The target is the heterocyst frequency control protein PatD from Argonema.

Target sequence: MLPPNLSVRYQKFQQALEQLQQTAAQEKADSVKLRDSFGEVQQIFQSQIANLSGNELDSATLPSVQSYLTEIDKELRLLSIDVMFLQAARRSETAQARLTKISDRLHTLIAYCQALLQVQ

Starting minibinder sequence: MKFLNDSDYSAQEIVAIALRAARKNLKGKELKEFFKDLFSYMLSEDSGFDEFDWEDFKKLGVTSDDFRELFELAVKNNPDSEIAKKADKKIKSL

All structures and binding effects here are computed, not measured.

## Design 1: I14A+N25L

In the binder's helix 1, I14 packs against target M84 and F85, while N25 only grazes target K74 and R77. With I14A+N25L in the binder, predicted affinity rises sharply, and this becomes the working design.

A14 keeps the same partners, and L25 packs against target R77 and L78. Binder S44 gains a hydrogen bond to target T94, while binder A18 loses target I81. Leucine probably suits L78 and the aliphatic stem of R77 better than polar asparagine, though neither mutation is tested alone.

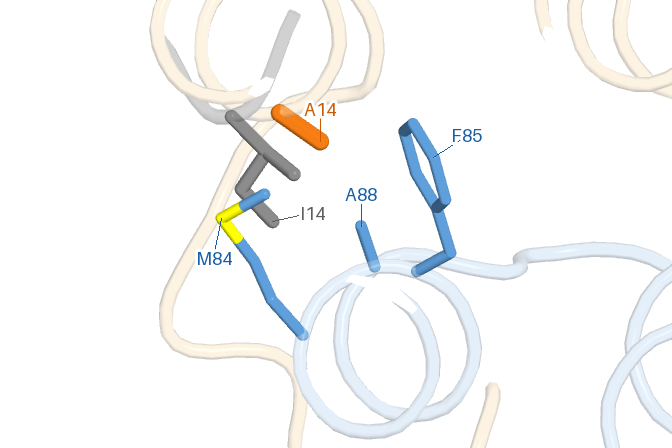
I14A beside target M84, F85 and A88, with the old side chain gray, the new one orange and target residues blue. The close-ups each come from a single predicted structure, whose polar contacts are dashed; some don't hold up in repeat predictions, and the text doesn't count them.

## Design 2: Y41V+E51K

Binder Y41, in helix 2, packs against target F85, T94 and R98 and hydrogen-bonds to the F85 backbone. Loop residue E51 forms a salt bridge with target R90. After Y41V+E51K, the complex is predicted to form far less readily.

No reliable pose emerges. Valine cannot make tyrosine's hydrogen bond, and lysine could repel R90, so either may contribute.

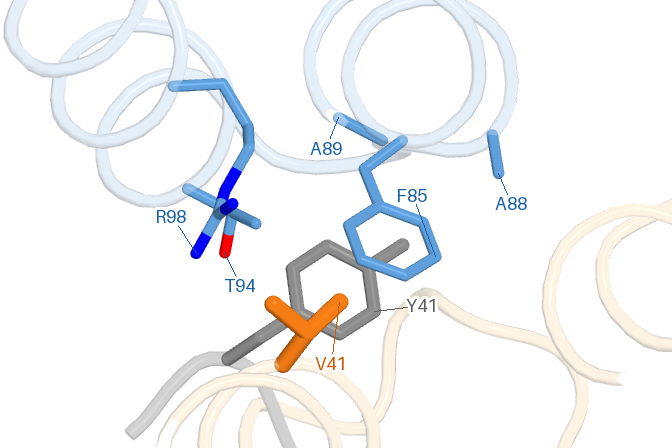
Y41V near target F85, T94 and R98.

## Design 3: A21I+Y41V+G48L

Binder A21, in helix 1, touches target I81, Y41 leans on target F85, T94 and R98, and loop residue G48 has no stable partner. For A21I+Y41V+G48L, modelled affinity declines steeply.

I21 reaches target R77 and I81, V41 keeps only F85, and L48 finds nothing. The pose shifts: binder L4 and A18 gain packing, but S44 loses its hydrogen bond to target T94 and E45 its bond to the target R91 backbone. Losing these polar anchors may outweigh the gains.

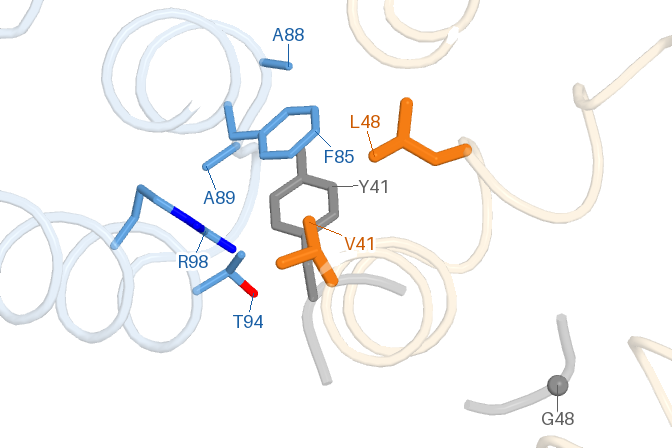
Y41V and G48L, with target F85, T94 and R98.

## Design 4: A11I+Y41V+I83V

Binder A11 (helix 1) and I83 (helix 5) make no lasting target contact, while Y41 sits against target F85, T94 and R98. Relative to the working design, A11I+Y41V+I83V seems to favor the modelled complex, and all three mutations carry forward.

I11 now packs against target A88, V41 holds F85, and binder V83 stays off the interface. Binder V15 gains target F85 and E45 packs against target R91, though A21 loses target I81. Extended hydrophobic coverage may explain the gain. Y41V is evidently tolerable here, which casts suspicion on its companions in designs 2 and 3.

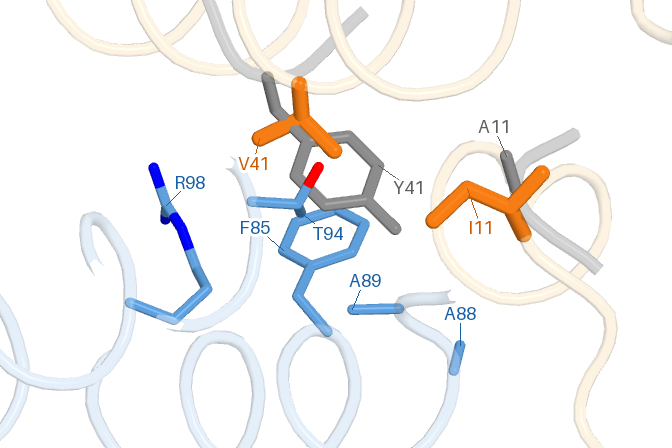
Y41V and A11I, with target F85, A88 and R98.

## Design 5: F3E+L4K

In the binder's N-terminal loop, F3 packs against target F38, Q42 and S80, and L4 has no consistent partner. When F3E+L4K goes in, predicted affinity holds about level, and the working design stays.

E3 gives up those contacts, and K4 just brushes target V32. The phenylalanine's packing appears dispensable.

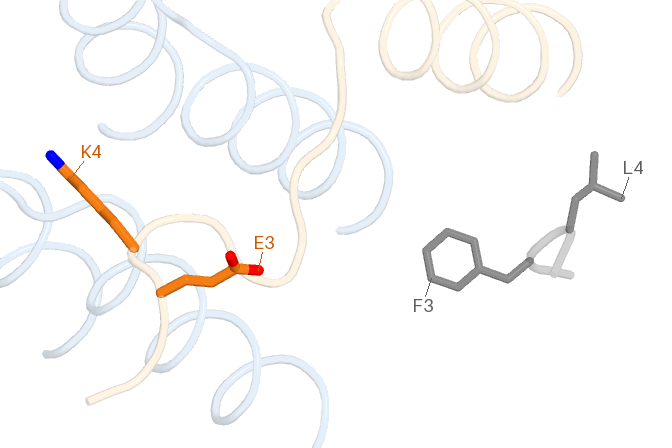
F3E and L4K, with the old binder overlaid on the new pose and no target residue close enough to draw.

## Design 6: L25F+E45K

Binder L25 rests on target R77 and L78. E45, in helix 2, packs against target A89, R90, R91 and T94, hydrogen-bonding to T94 and the backbone of R90 and R91. If the binder undergoes L25F+E45K, the complex is expected to form much less readily.

The variant has no dependable pose. Lysine probably cannot replace a carboxylate that accepts hydrogen bonds from an arginine-bearing loop, and phenylalanine may also fit poorly.

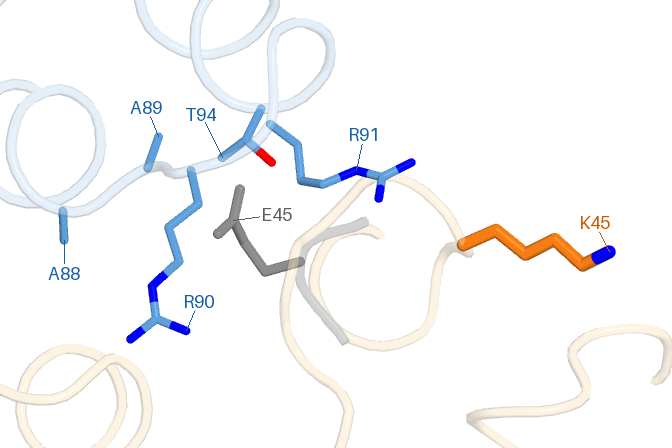
E45K overlaid on the earlier pose, beside target R90, R91 and T94.

## Design 7: A18G+F34L

Binder A18 (helix 1) packs against target I81 and F85, and F34 (helix 2) also meets I81. The A18G+F34L variant's computed affinity drops heavily.

Its placement is uncertain. Both mutations remove nonpolar bulk around I81, and glycine may also loosen the helix.

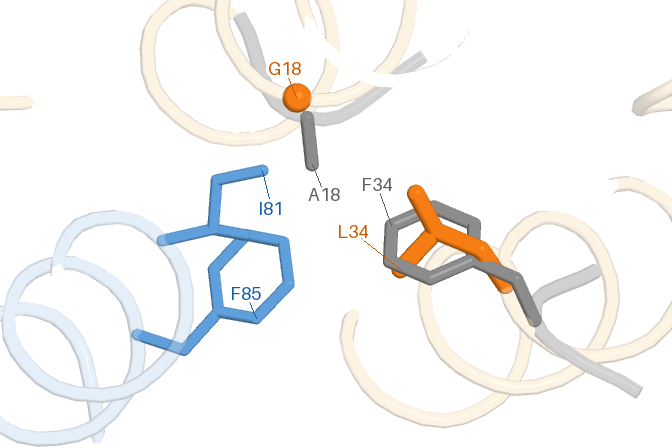
A18G and F34L beside target I81 and F85.

## Design 8: L25F+V41G+E45D

Binder L25 contacts target R77 and L78, V41 contacts target F85, and E45 bonds to the target's R90–R91 backbone and T94. Against the working design, L25F+V41G+E45D is predicted to disfavor complex formation strongly.

No convincing pose results. Aspartate keeps the charge but may be too short, and glycine offers F85 no side chain. L25F, shared with design 6, could also be responsible.

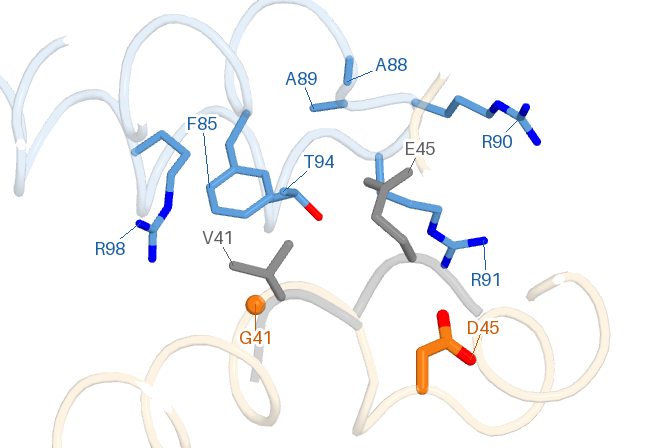
E45D and V41G overlaid on the earlier pose, near target F85, R90, R91 and T94.

## Design 9: A14P+S44Y+E45Y

Binder A14 lies against target M84 and F85. In helix 2, S44 and E45 hydrogen-bond to target T94, and E45 also holds the neighboring loop. With A14P+S44Y+E45Y, predicted affinity falls sharply.

The binder finds no settled position. Proline likely disturbs helix 1, and the tyrosines may crowd a site suited to smaller polar groups.

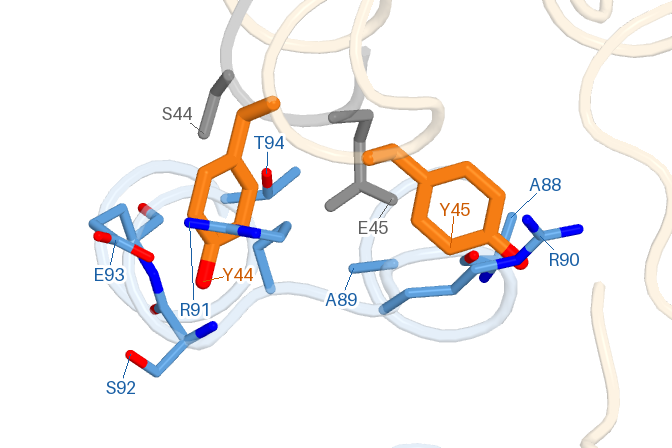
E45Y and S44Y overlaid on the earlier pose, beside target R90, R91 and T94.

## Design 10: F3L+S7W+L26P

Among the binder's loop residues, F3 touches target F38, Q42 and S80, S7 skims target Q87, and L26 packs against target L78. After F3L+S7W+L26P, the modelled complex forms far less readily.

There is no trustworthy pose. Since design 5 tolerates losing F3, likelier causes are tryptophan's bulk or proline reshaping the loop beside L78.

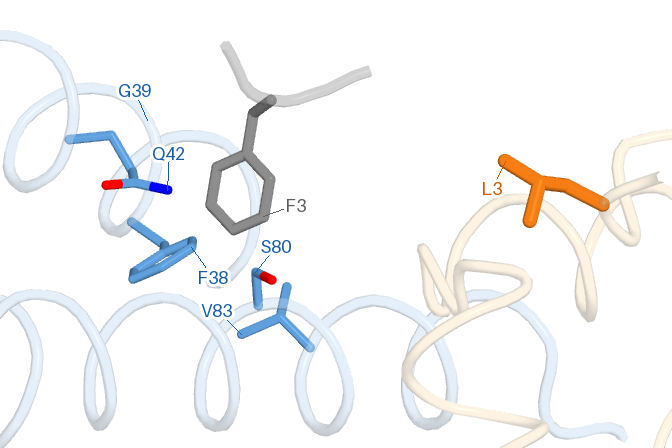
F3L overlaid on the earlier pose, near target F38, Q42 and S80.

## Design 11: A18K+D37N+E51D

Binder A18 faces target I81 and F85. D37, in helix 2, forms salt bridges with target R98 and K101, despite lying near the like-charged target D82. E51 now has no steady partner. For A18K+D37N+E51D, expected affinity declines greatly.

The pose is unresolved. Lysine would push a charge into a hydrophobic patch, while asparagine removes the charge behind the salt bridges. Either could be costly.

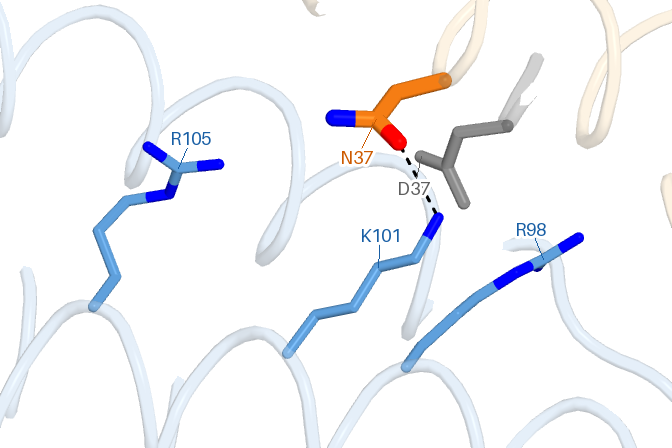
D37N near target R98, K101 and R105.

## Design 12: M1Y+V41A+E45L

The binder's terminal M1 has no stable contact, V41 meets target F85, and E45 bonds to target R90, R91 and T94. Compared with the working design, M1Y+V41A+E45L seems to disfavor the computed complex heavily.

No clear pose appears. Leucine's side chain cannot hydrogen-bond, and alanine covers less of F85. Every E45 replacement so far accompanies a large loss, suggesting a need for glutamate, although each comes with other mutations.

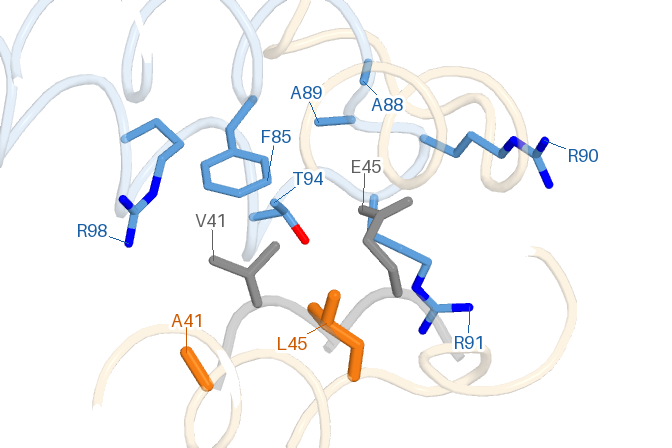
E45L and V41A overlaid on the earlier pose, near target F85, R90, R91 and T94.

## Design 13: L25D+S44D

Binder L25 packs against target R77 and L78, and S44 hydrogen-bonds to target T94. Putting in L25D+S44D lowers predicted affinity steeply.

The model cannot place the binder reliably. Despite nearby R77, aspartate probably makes a poor neighbor for L78, and D44 adds negative charge directly beside binder E45.

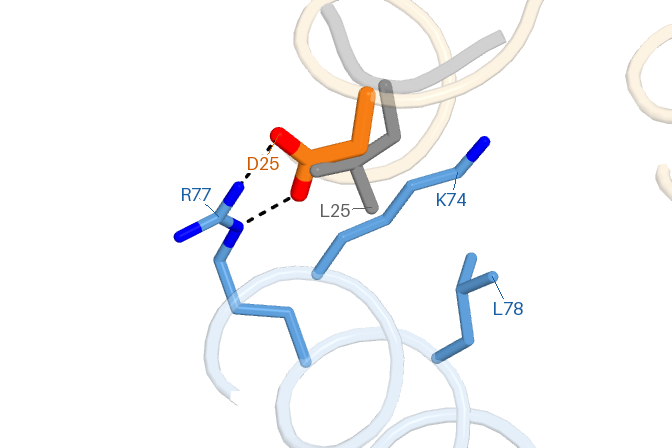
L25D beside target K74, R77 and L78.

## Design 14: S10E+L25M+S44A

Binder loop residue S10 grazes target A88, L25 rests on target R77 and L78, and S44 bonds to target T94. With S10E+L25M+S44A, the complex is expected to form much less readily.

E10 has no lasting contact, M25 keeps leucine's partners, and A44 makes a backbone hydrogen bond to target R91 but none to T94. The missing hydroxyl may matter, though these modest changes do not fully explain so large a loss.

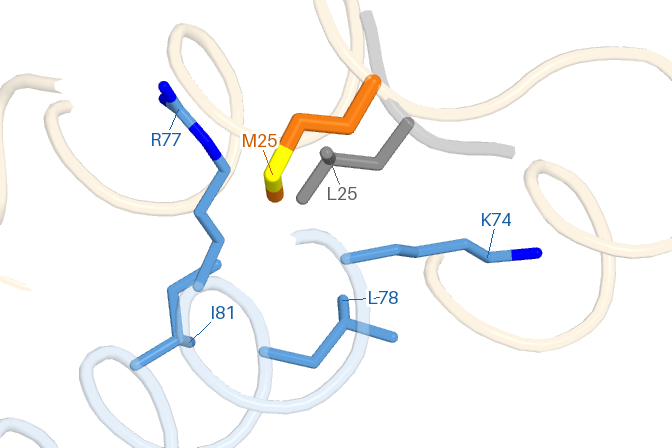
L25M near target R77, L78 and I81.

## Design 15: F3E+A21I+K24E

Binder F3 packs against target F38, Q42 and S80. In helix 1, A21 barely reaches target I81, and K24 has no regular partner. For F3E+A21I+K24E, modelled affinity improves, making this the working design.

E3 leaves the target, I21 packs against I81, and E24 forms a salt bridge with target R77. Because F3E belongs to the neutral design 5, the gain plausibly comes from fuller packing and the new charge pair. A21I, also in design 3, is evidently acceptable in this setting.

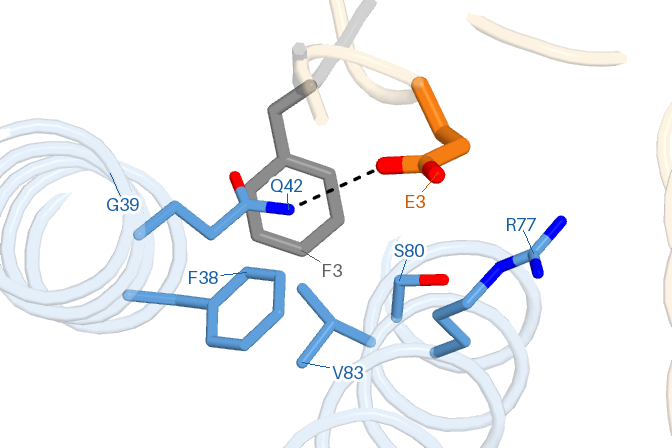
F3E, with target F38, Q42, R77 and S80.

## Design 16: L4K+E13I+S81E

Binder L4 brushes target R35, while binder E13 (helix 1) and S81 (a loop) make no stable target contact. Relative to the working design, L4K+E13I+S81E is predicted to disfavor complex formation strongly.

None of the new side chains engages the target. The pose shifts, with binder I21 gaining target R77, L25 gaining target K74, and D37 losing its packing against target K101. The contacts do not explain the size of the loss.

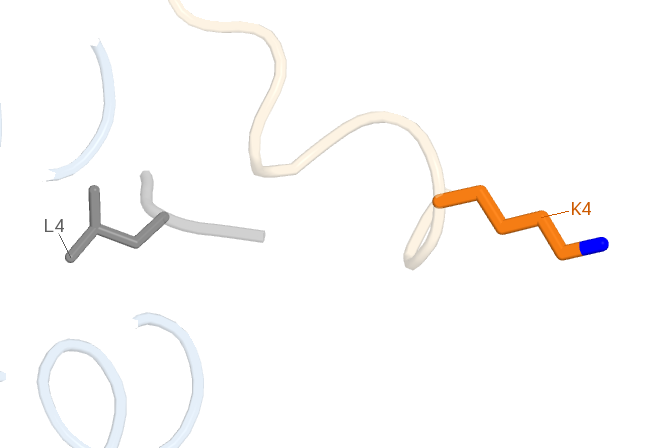
L4K, with the old binder overlaid on the new pose and no target residue close enough to draw.

## What the predictions favor

Design 15 is the best overall, with a confidently modelled interface and far better predicted binding than the start. It carries F3E+A11I+I14A+A21I+K24E+N25L+Y41V+I83V.

Final sequence: MKELNDSDYSIQEAVAIALRIARELLKGKELKEFFKDLFSVMLSEDSGFDEFDWEDFKKLGVTSDDFRELFELAVKNNPDSEVAKKADKKIKSL

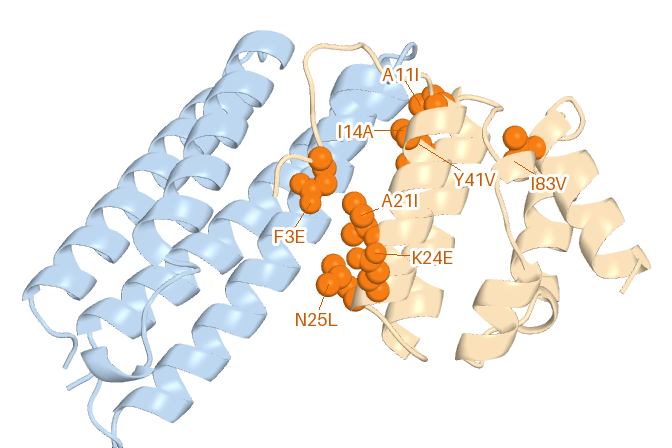
The whole final complex, with the target pale blue, the binder pale orange and side chains that differ from the start as orange spheres.

The predictions favor nonpolar coverage of target L78, I81, M84, F85 and A88. Binder helix 1 supplies small alanines at 14 and 18 and branched side chains at I11, V15, I17, I21 and L25. Y9, L26, F34, L38 and V41 complete the surface.

Around it, they favor acidic binder residues facing the target's basic ones: E24 with R77, E30 with K74, and D37 with R98 and K101. Near the target's A89–R91 loop and T94, they prefer serine at binder position 44 and glutamate at 45, for their hydrogen bonds.

Because mutations come in groups, the cautions are inferences. Avoid replacing S44 or E45, neutralizing D37, putting charge at binder positions 18 or 25, thinning the packing around target I81, and placing glycine or proline at the interface. The binder's F3 contact appears optional, but residues outside the interface are not automatically safe to change.